# Designing a nanobody against a Trp operon repressor homolog

The target is a Trp operon repressor homolog from Pseudomonadota, possibly a single domain of the full protein.

Target sequence: MKEHSGWQEFITNCRALTSNEDLSQFFELVLTPSEREKIAARYQILSQLVNDKLTQREIAAKIGVSIFNVTRGANQLKLVDDEVKSLLLRGEKCD

The site combines helix and loop residues from near both ends of the target chain. The binder is a nanobody (VHH), a single antibody domain whose framework supports the loops CDR1, CDR2 and CDR3.

Starting nanobody: QVQLQESGGGLVQSGGSLRLSCAASRNILINNISGWYRQAPGNQRELVASILSSGGAVYVDSVKGRFTISRDIAENTVYLQMNSLNPEDTAVYYCKGRESDGFTVERYWGKGTQVTVSS

Computed backbone of the complex, before any changes:
């Protein structure tokens, strides 16, 4: 069995859900409220860092998170290949 | 062993055009984010353009409006159309592919193709 097959199955199910409501309820099922809050905060931090218009302190204030969370996000971006950041730059998501 | 093969580089006058191609023996360029990097002498290798597995394209500001990344899904090939070239575009251009399962990343680089833009 391939390592991390549960992750690939999770991603496959995410792709099969066609509405924001179904996807949101799926995350309600599989993630705790705390996990969802952390994911949402991390997404906002990374989106702001890639946009590169605010300092880390300004980002922390805007999102309402500690500067340490913003620094962790910045460190994550250093570990990620530059082309993967394109996922945040293609970010026009109209509902 | 997967190999990426770039072609289409060369010498061109300022204002000219070149089209780079990158072919892979399997679908790593199509099923994952892929892209083009470049490296001028004395500089770090930098991203130029990327194409998402969905087909969406992203460019760095210095090439927007001049360069177009595209692909041929059936041929497992990614292209970079470079128009309105200037001497600052002179570099070795590298194709990059990747495979990721969310935890482990395999990275594939081509050997590079030289692009030289004369004034």
């Amino acid at each position: 069995m391939k390592e991390h097959s549960g992750w690939q199955e999770f991603i496959t199910n995410c792709r099969a859900l066609t509405s924001n409501e179904d996807l949101s309820q799926f995350f309600e099922l599989v993630l705790t409220p705390s996990e969802r809050e952390k994911i949402a905060a991390r997404y906002q931090i990374l989106s702001q860092l890639v946009n590169d218009k605010l300092t880390q302190r300004e980002i922390a204030a805007k999102i309402g998170v500690s500067i340490f969370n913003v620094t962790r996000g910045a460190n994550q971006l250093k570990l990620v290949d530059d082309e993967v950041k394109s996922l945040l730059l293609r970010g026009e998501k109209c509902d | 062993q997967v190999q990426l093969q770039e072609s289409g580089g060369g010498l061109v006058q300022s204002g000219g055009s070149l089209r780079l191609s990158c072919a892979a023996s399997r679908n790593i360029l199509i099923n994952n984010i892929s892209g083009w990097y470049r490296q001028a002498p004395g500089n770090q290798r930098e991203l130029v353009a990327s194409i998402l597995s969905s087909g969406g394209a992203v460019y760095v500001d210095s090439v927007k409006g001049r360069f177009t990344i595209s692909r041929d899904i059936a041929e497992n090939t990614v292209y970079l159309q470079m128009n309105s070239l200037n001497p600052e575009d002179t570099a070795v251009y590298y194709c990059k592919g990747r495979e990721s399962d969310g935890f482990t990343v395999e990275r594939y680089w081509g050997k590079g193709t030289q692009v030289t833009v004369s004034s």

Residues are numbered sequentially along each chain, without an antibody numbering scheme. Initially, binder Lys96, Arg98 and Arg107 face an acidic patch around target Asp81 and Glu83. CDR2 lies against the target from Glu83 to Arg90, while part of CDR3 reaches target His4, Trp7 and Gln8.

Every structure and binding outcome here comes from computation rather than experiment. Each candidate is made from, and compared with, the running best, beginning with the starting nanobody.

## Candidate 1: A57T/V58Y/R98Y

Q: Is binding impaired by A57T/V58Y/R98Y?

A: Yes, predicted binding is severely impaired, and the candidate cannot be placed reliably on the target. Binder Arg98 forms a salt bridge with target Asp81, which neutral tyrosine cannot reproduce. In CDR2, Ala57 only grazes target Arg90, but Val58 rests against target Ser86, Leu89 and Arg90, where a ring may be too bulky. The mutations' effects cannot be separated.

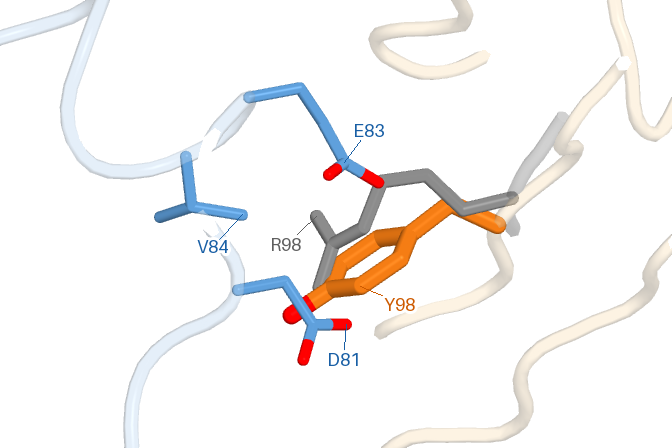
R98Y beside target Asp81, Glu83 and Val84, with the old side chain gray, the new one orange and target residues blue. The close-ups each come from a single predicted structure, whose polar contacts are dashed; a bond that most other predictions lack is treated as absent in the text.

## Candidate 2: S50R

Q: If S50R were the only difference from the running best, would binding remain the same?

A: No, it is predicted to fall sharply. Binder Ser50, in CDR2, sits against target Glu83 and hydrogen-bonds to target Ser86. Arginine might seem attractive beside a glutamate, yet no dependable complex emerges. Its long side chain probably cannot fit where serine does.

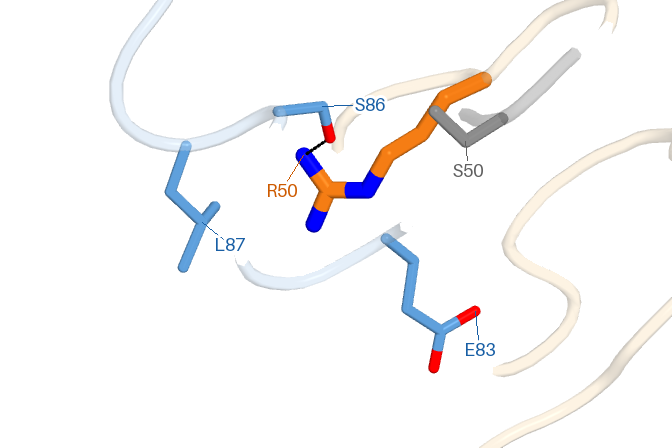
S50R with target Glu83, Ser86 and Leu87.

## Candidate 3: L52I/F103L/R107H

Q: Does L52I/F103L/R107H undermine what the running best already does well?

A: Yes, predicted binding is far weaker, with no clear binding geometry. In the running best, Leu52 contacts target Leu87 and Arg90, Phe103 lies against target His4 and Trp7, and Arg107 pairs with target Asp81. These seemingly conservative mutations respectively move a branch point, remove an aromatic ring and largely remove a charge. Any of them could matter.

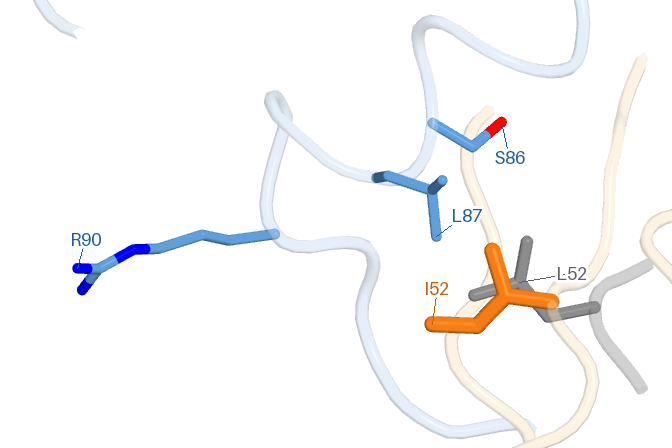
L52I near target Ser86, Leu87 and Arg90.

## Candidate 4: S50D/G102D/R107K

Q: Does binding suffer with S50D/G102D/R107K?

A: Yes, it is predicted to suffer greatly, and the nanobody's placement is uncertain. Aspartate at binder position 50 may repel target Glu83. G102D adds charge where glycine only brushes target Trp7 and Gln8, while R107K keeps the charge facing target Asp81 but shortens its reach.

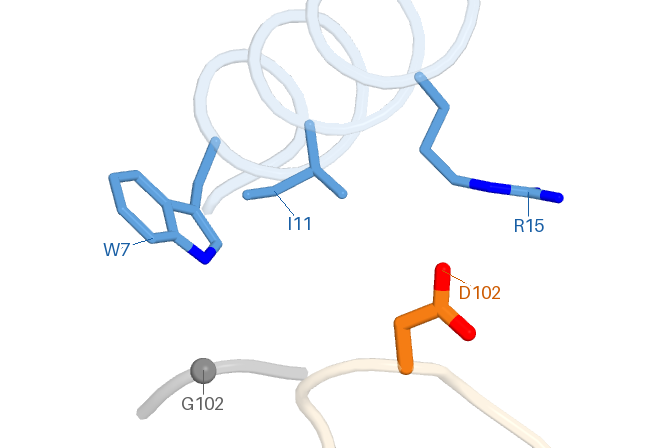
G102D, overlaid on the earlier design's pose, with target Trp7, Ile11 and Arg15.

## Candidate 5: D101G

Q: With D101G as the only difference, would binding stay the same?

A: No, computed binding drops steeply, leaving no trustworthy pose. Binder Asp101 hydrogen-bonds to target Gln8 through its backbone, which glycine also has, so the contact alone does not explain the result. Glycine's flexibility may unsettle CDR3.

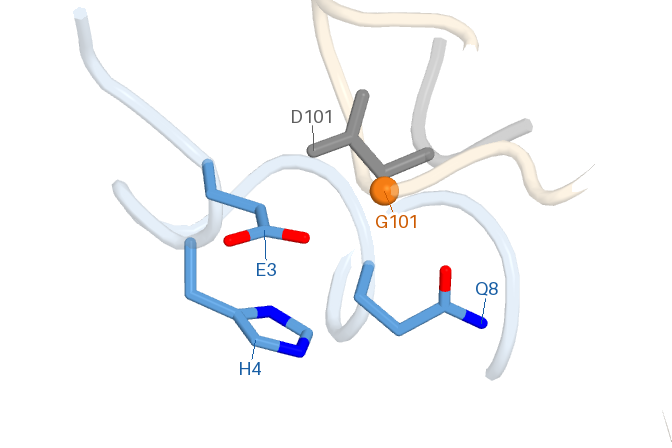
D101G with target Glu3, His4 and Gln8.

## Candidate 6: A57W/K96Y/F103V

Q: Does A57W/K96Y/F103V undercut the running best?

A: Yes, modelled binding is much poorer, and no convincing arrangement appears. K96Y removes the charge that pairs with target Asp81 and Glu83, and F103V removes the ring beside target His4 and Trp7. A57W adds considerable bulk near target Arg90. Each is a plausible contributor.

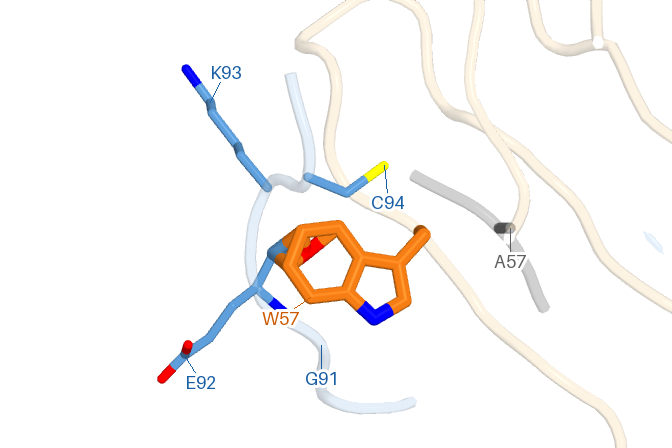
A57W alongside target Gly91, Glu92, Lys93 and Cys94.

## Candidate 7: G56I

Q: Is binding impaired by G56I?

A: Not at all; predicted binding is enhanced, and this candidate becomes the running best. In CDR2, Gly56 hardly reaches target Arg90, whereas isoleucine settles against target Gly91. Binder Ile51 also gains contact with target Cys94.

In this model, the backbones of binder Gly55 and Ala57 hydrogen-bond to those of target Cys94 and Glu92, respectively. Isoleucine branches close to the backbone and favors extended conformations, so it may help CDR2 align with the target's C-terminal tail.

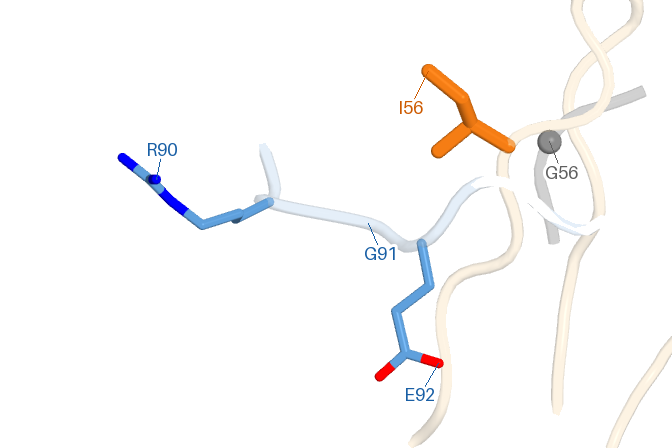
G56I beside target Arg90, Gly91 and Glu92.

## Candidate 8: L52F/A57Q/F103Q

Q: If only L52F/A57Q/F103Q were added, would binding remain the same?

A: No, a large decrease is predicted. Binder Phe52 keeps leucine's contact with target Leu87 and trades target Ser86 for Glu83. Binder Gln57 loses the backbone bond to target Glu92, and neighboring CDR2 residues release target Gly91 and Cys94. Binder Gln103 lets go of target His4 and Trp7. Loosening both ends of the site probably explains the drop.

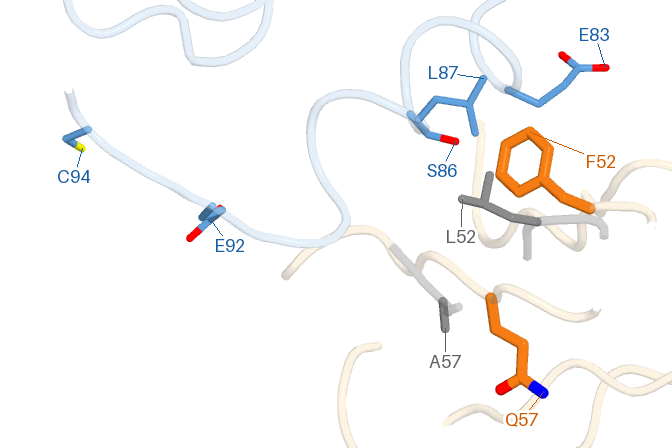
L52F/A57Q with target Glu83, Ser86, Leu87, Glu92 and Cys94.

## Candidate 9: S50Y/I51K/D101E

Q: Does S50Y/I51K/D101E undermine the existing interface?

A: Yes, expected binding is far weaker, and the pose is unresolved. Tyrosine may crowd the space binder Ser50 occupies by target Glu83 and Ser86. I51K puts a charge where a hydrophobic side chain meets target Cys94, and D101E lengthens the residue whose backbone bonds to target Gln8.

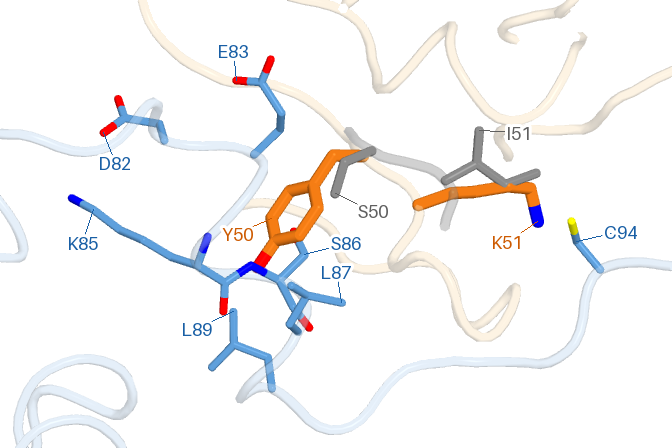
S50Y/I51K, superimposed on the earlier design's pose, with target residues including Glu83, Ser86 and Cys94.

## Candidate 10: G102E

Q: Is binding weakened by G102E?

A: Yes, it is predicted to weaken. Binder Gly102 only skims target Trp7, while glutamate packs against it and hydrogen-bonds to target Ser5. However, binder Asp101 loses its backbone bond to target Gln8. The new contacts apparently do not repay the disturbance next door.

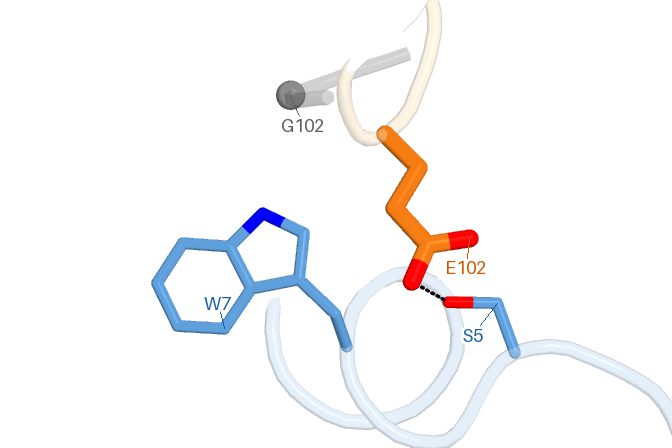
G102E near target Ser5 and Trp7.

## Candidate 11: I56G/F103Y/V105P

Q: Would binding be unchanged with I56G/F103Y/V105P?

A: No, modelled binding decreases. With glycine back at binder position 56, CDR2 loses its contacts with target Gly91, Glu92 and Cys94, supporting the idea that isoleucine organizes this stretch. Binder Tyr103 retains phenylalanine's contacts with target His4 and Trp7, and Pro105 gives up valine's faint touch on target Asp81. The reversion is a likely cause, though the other mutations may contribute.

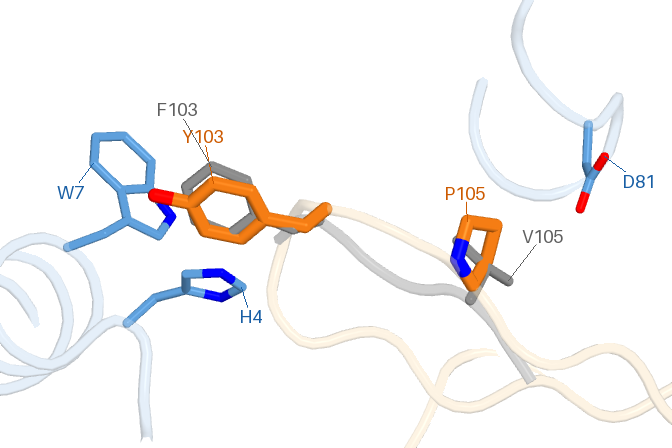
F103Y/V105P with target His4, Trp7 and Asp81.

## Candidate 12: S54K/F103N/R107L

Q: Does S54K/F103N/R107L erode the running best's strengths?

A: Yes, predicted binding deteriorates greatly, with no reliable complex to inspect. Binder Ser54 scarcely touches target Lys93 and Asp95, so the CDR3 mutations are the more obvious suspects. F103N removes the aromatic surface facing target His4 and Trp7, and R107L removes the charge paired with target Asp81.

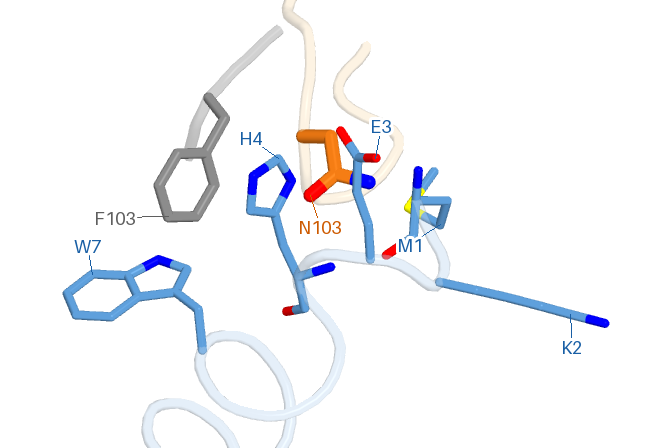
F103N, placed on the earlier design's pose, with target residues including His4 and Trp7.

## Candidate 13: L52Y

Q: Is binding impaired by L52Y?

A: No, predicted binding is roughly preserved, and the running best stays as it is. Like leucine, binder Tyr52 rests against target Ser86 and Leu87, and it adds hydrogen bonds to the backbone of target Glu83 and Leu87. Binder Ser34 newly engages target Glu83, and binder Ile56 reaches target Glu92. Meanwhile, binder Ile33 loses packing against target Glu83 and Leu87, as does binder Arg107 against target Asp81. Gains and losses seem to cancel.

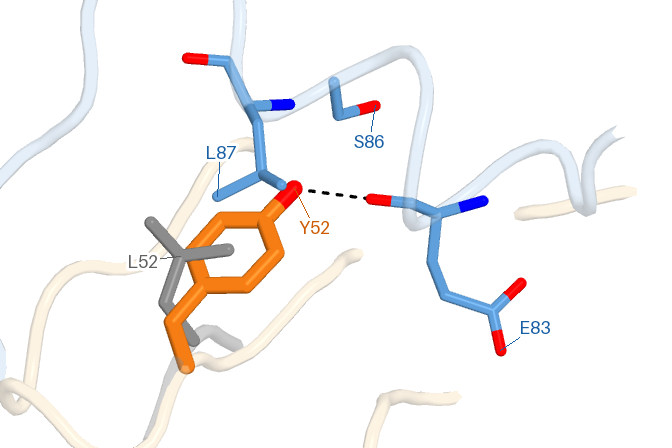
L52Y beside target Glu83, Ser86 and Leu87.

## Candidate 14: L52F/Y59H/G102S

Q: If L52F/Y59H/G102S were the only difference, would binding remain the same?

A: No, it is predicted to increase, and these mutations join G56I in the running best. Binder Phe52 keeps leucine's contacts with target Ser86 and Leu87, while His59 drops tyrosine's marginal contact with target Glu92. Binder Ser102 both packs against and hydrogen-bonds to target Trp7, which glycine barely reaches. A small hydroxyl-bearing side chain may suit this spot better than glutamate, but no candidate tests G102S alone.

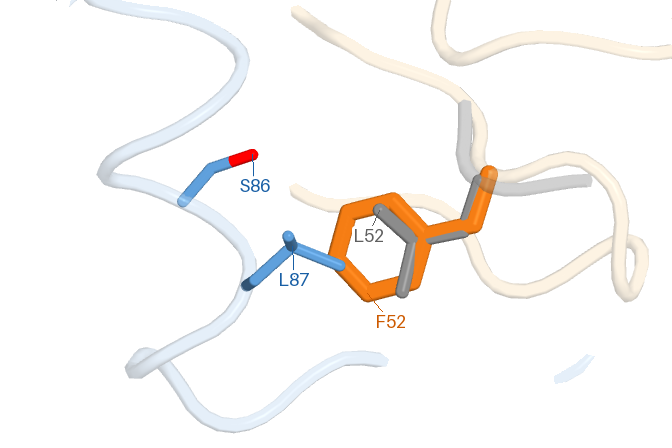
L52F with target Ser86 and Leu87.

## Candidate 15: F52L/V58N/F103E

Q: Does F52L/V58N/F103E undermine what the running best does well?

A: Yes, computed binding declines. Binder Leu52 still meets target Ser86 and Leu87, and Asn58, though more polar than valine, still meets target Ser86 and Leu89. The visible losses are in CDR3, where Glu103 keeps target His4 but loses Trp7, and binder Ser102 no longer hydrogen-bonds to that tryptophan. A carboxylate is probably a poor substitute for a ring here.

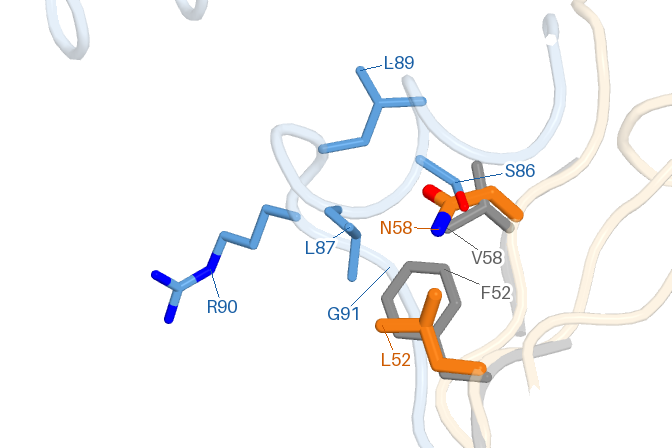
V58N/F52L near target Ser86, Leu87, Leu89, Arg90 and Gly91.

## Candidate 16: G55Y/F103V/R107H

Q: Is binding harmed by G55Y/F103V/R107H?

A: Yes, the predicted loss is large. Binder Tyr55 preserves the backbone bond to target Cys94, but Val103 leaves target His4 and Trp7, and His107 replaces the salt bridge to target Asp81 with a hydrogen bond. Binder Ser54, Arg71 and Ser102 also lose polar links to target Lys93, Asp95 and Trp7, respectively. A new bond from framework Tyr37 to the backbone of target Glu83 evidently cannot compensate.

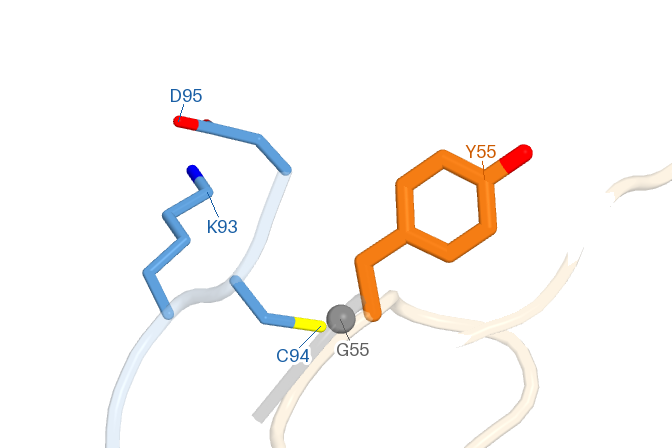
G55Y alongside target Lys93, Cys94 and Asp95.

## Candidate 17: G55E/R98M/R107N

Q: Would binding hold steady with G55E/R98M/R107N?

A: No, it is predicted to drop sharply, and the nanobody has no well-defined placement. Binder Arg98 and Arg107 form salt bridges with target Asp81 that neither neutral replacement can make. G55E alters the residue bonded to target Cys94 and may also introduce repulsion from target Asp95.

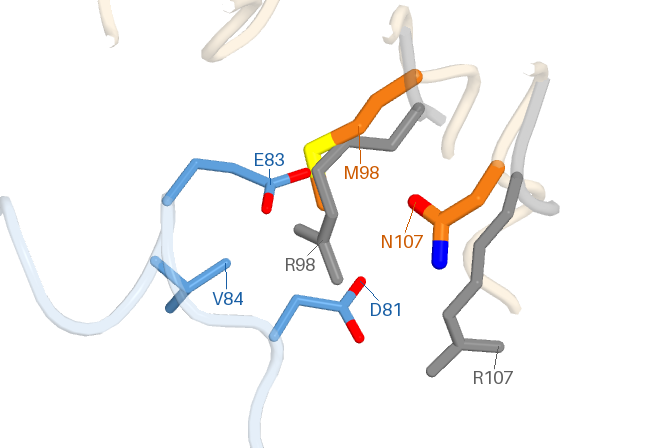
R98M/R107N, overlaid on the earlier design's pose, with target Asp81, Glu83 and Val84.

## The resulting design

Candidate 14 is the overall best, carrying L52F/G56I/Y59H/G102S. It is predicted to bind better than the starting nanobody, and its interface is modelled with moderate confidence.

Final nanobody: QVQLQESGGGLVQSGGSLRLSCAASRNILINNISGWYRQAPGNQRELVASIFSSGIAVHVDSVKGRFTISRDIAENTVYLQMNSLNPEDTAVYYCKGRESDSFTVERYWGKGTQVTVSS

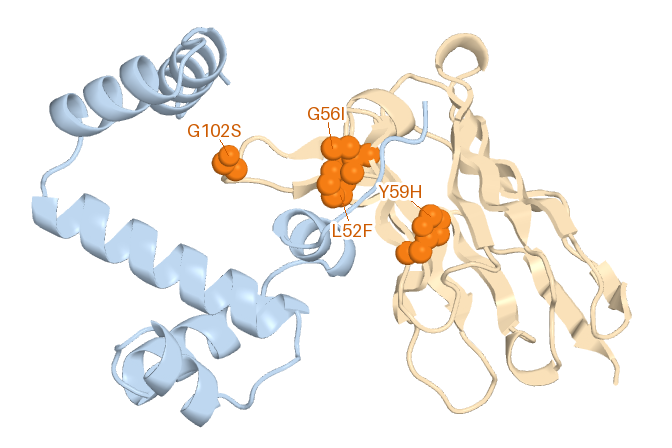
The whole final complex, with the target pale blue, the binder pale orange and side chains that differ from the start as orange spheres.

## What this target wants from a binder

The predictions favor positive charge opposite target Asp81 and Glu83, supplied by binder Lys96, Arg98 and Arg107, with framework Tyr37 and Leu47 packed alongside. Binder position 50 does best with its small, neutral serine.

Along the target's tail, they favor backbone pairing through binder Gly55 and Ala57, supported by hydrophobic Ile51 and Ile56, with framework Arg71 meeting target Asp95. G56I is the only mutation predicted to help on its own. Nearby, binder Val58 supplies compact packing, and position 52 accepts leucine or an aromatic ring.

Near target His4, Trp7 and Gln8, the favored binder residues are aspartate at 101, a small polar serine at 102 and phenylalanine at 103.

The predictions argue directly against S50R, D101G and G102E. They also discourage replacing binder Phe103 or neutralizing the basic CDR3 residues, although that evidence comes entirely from combined mutations.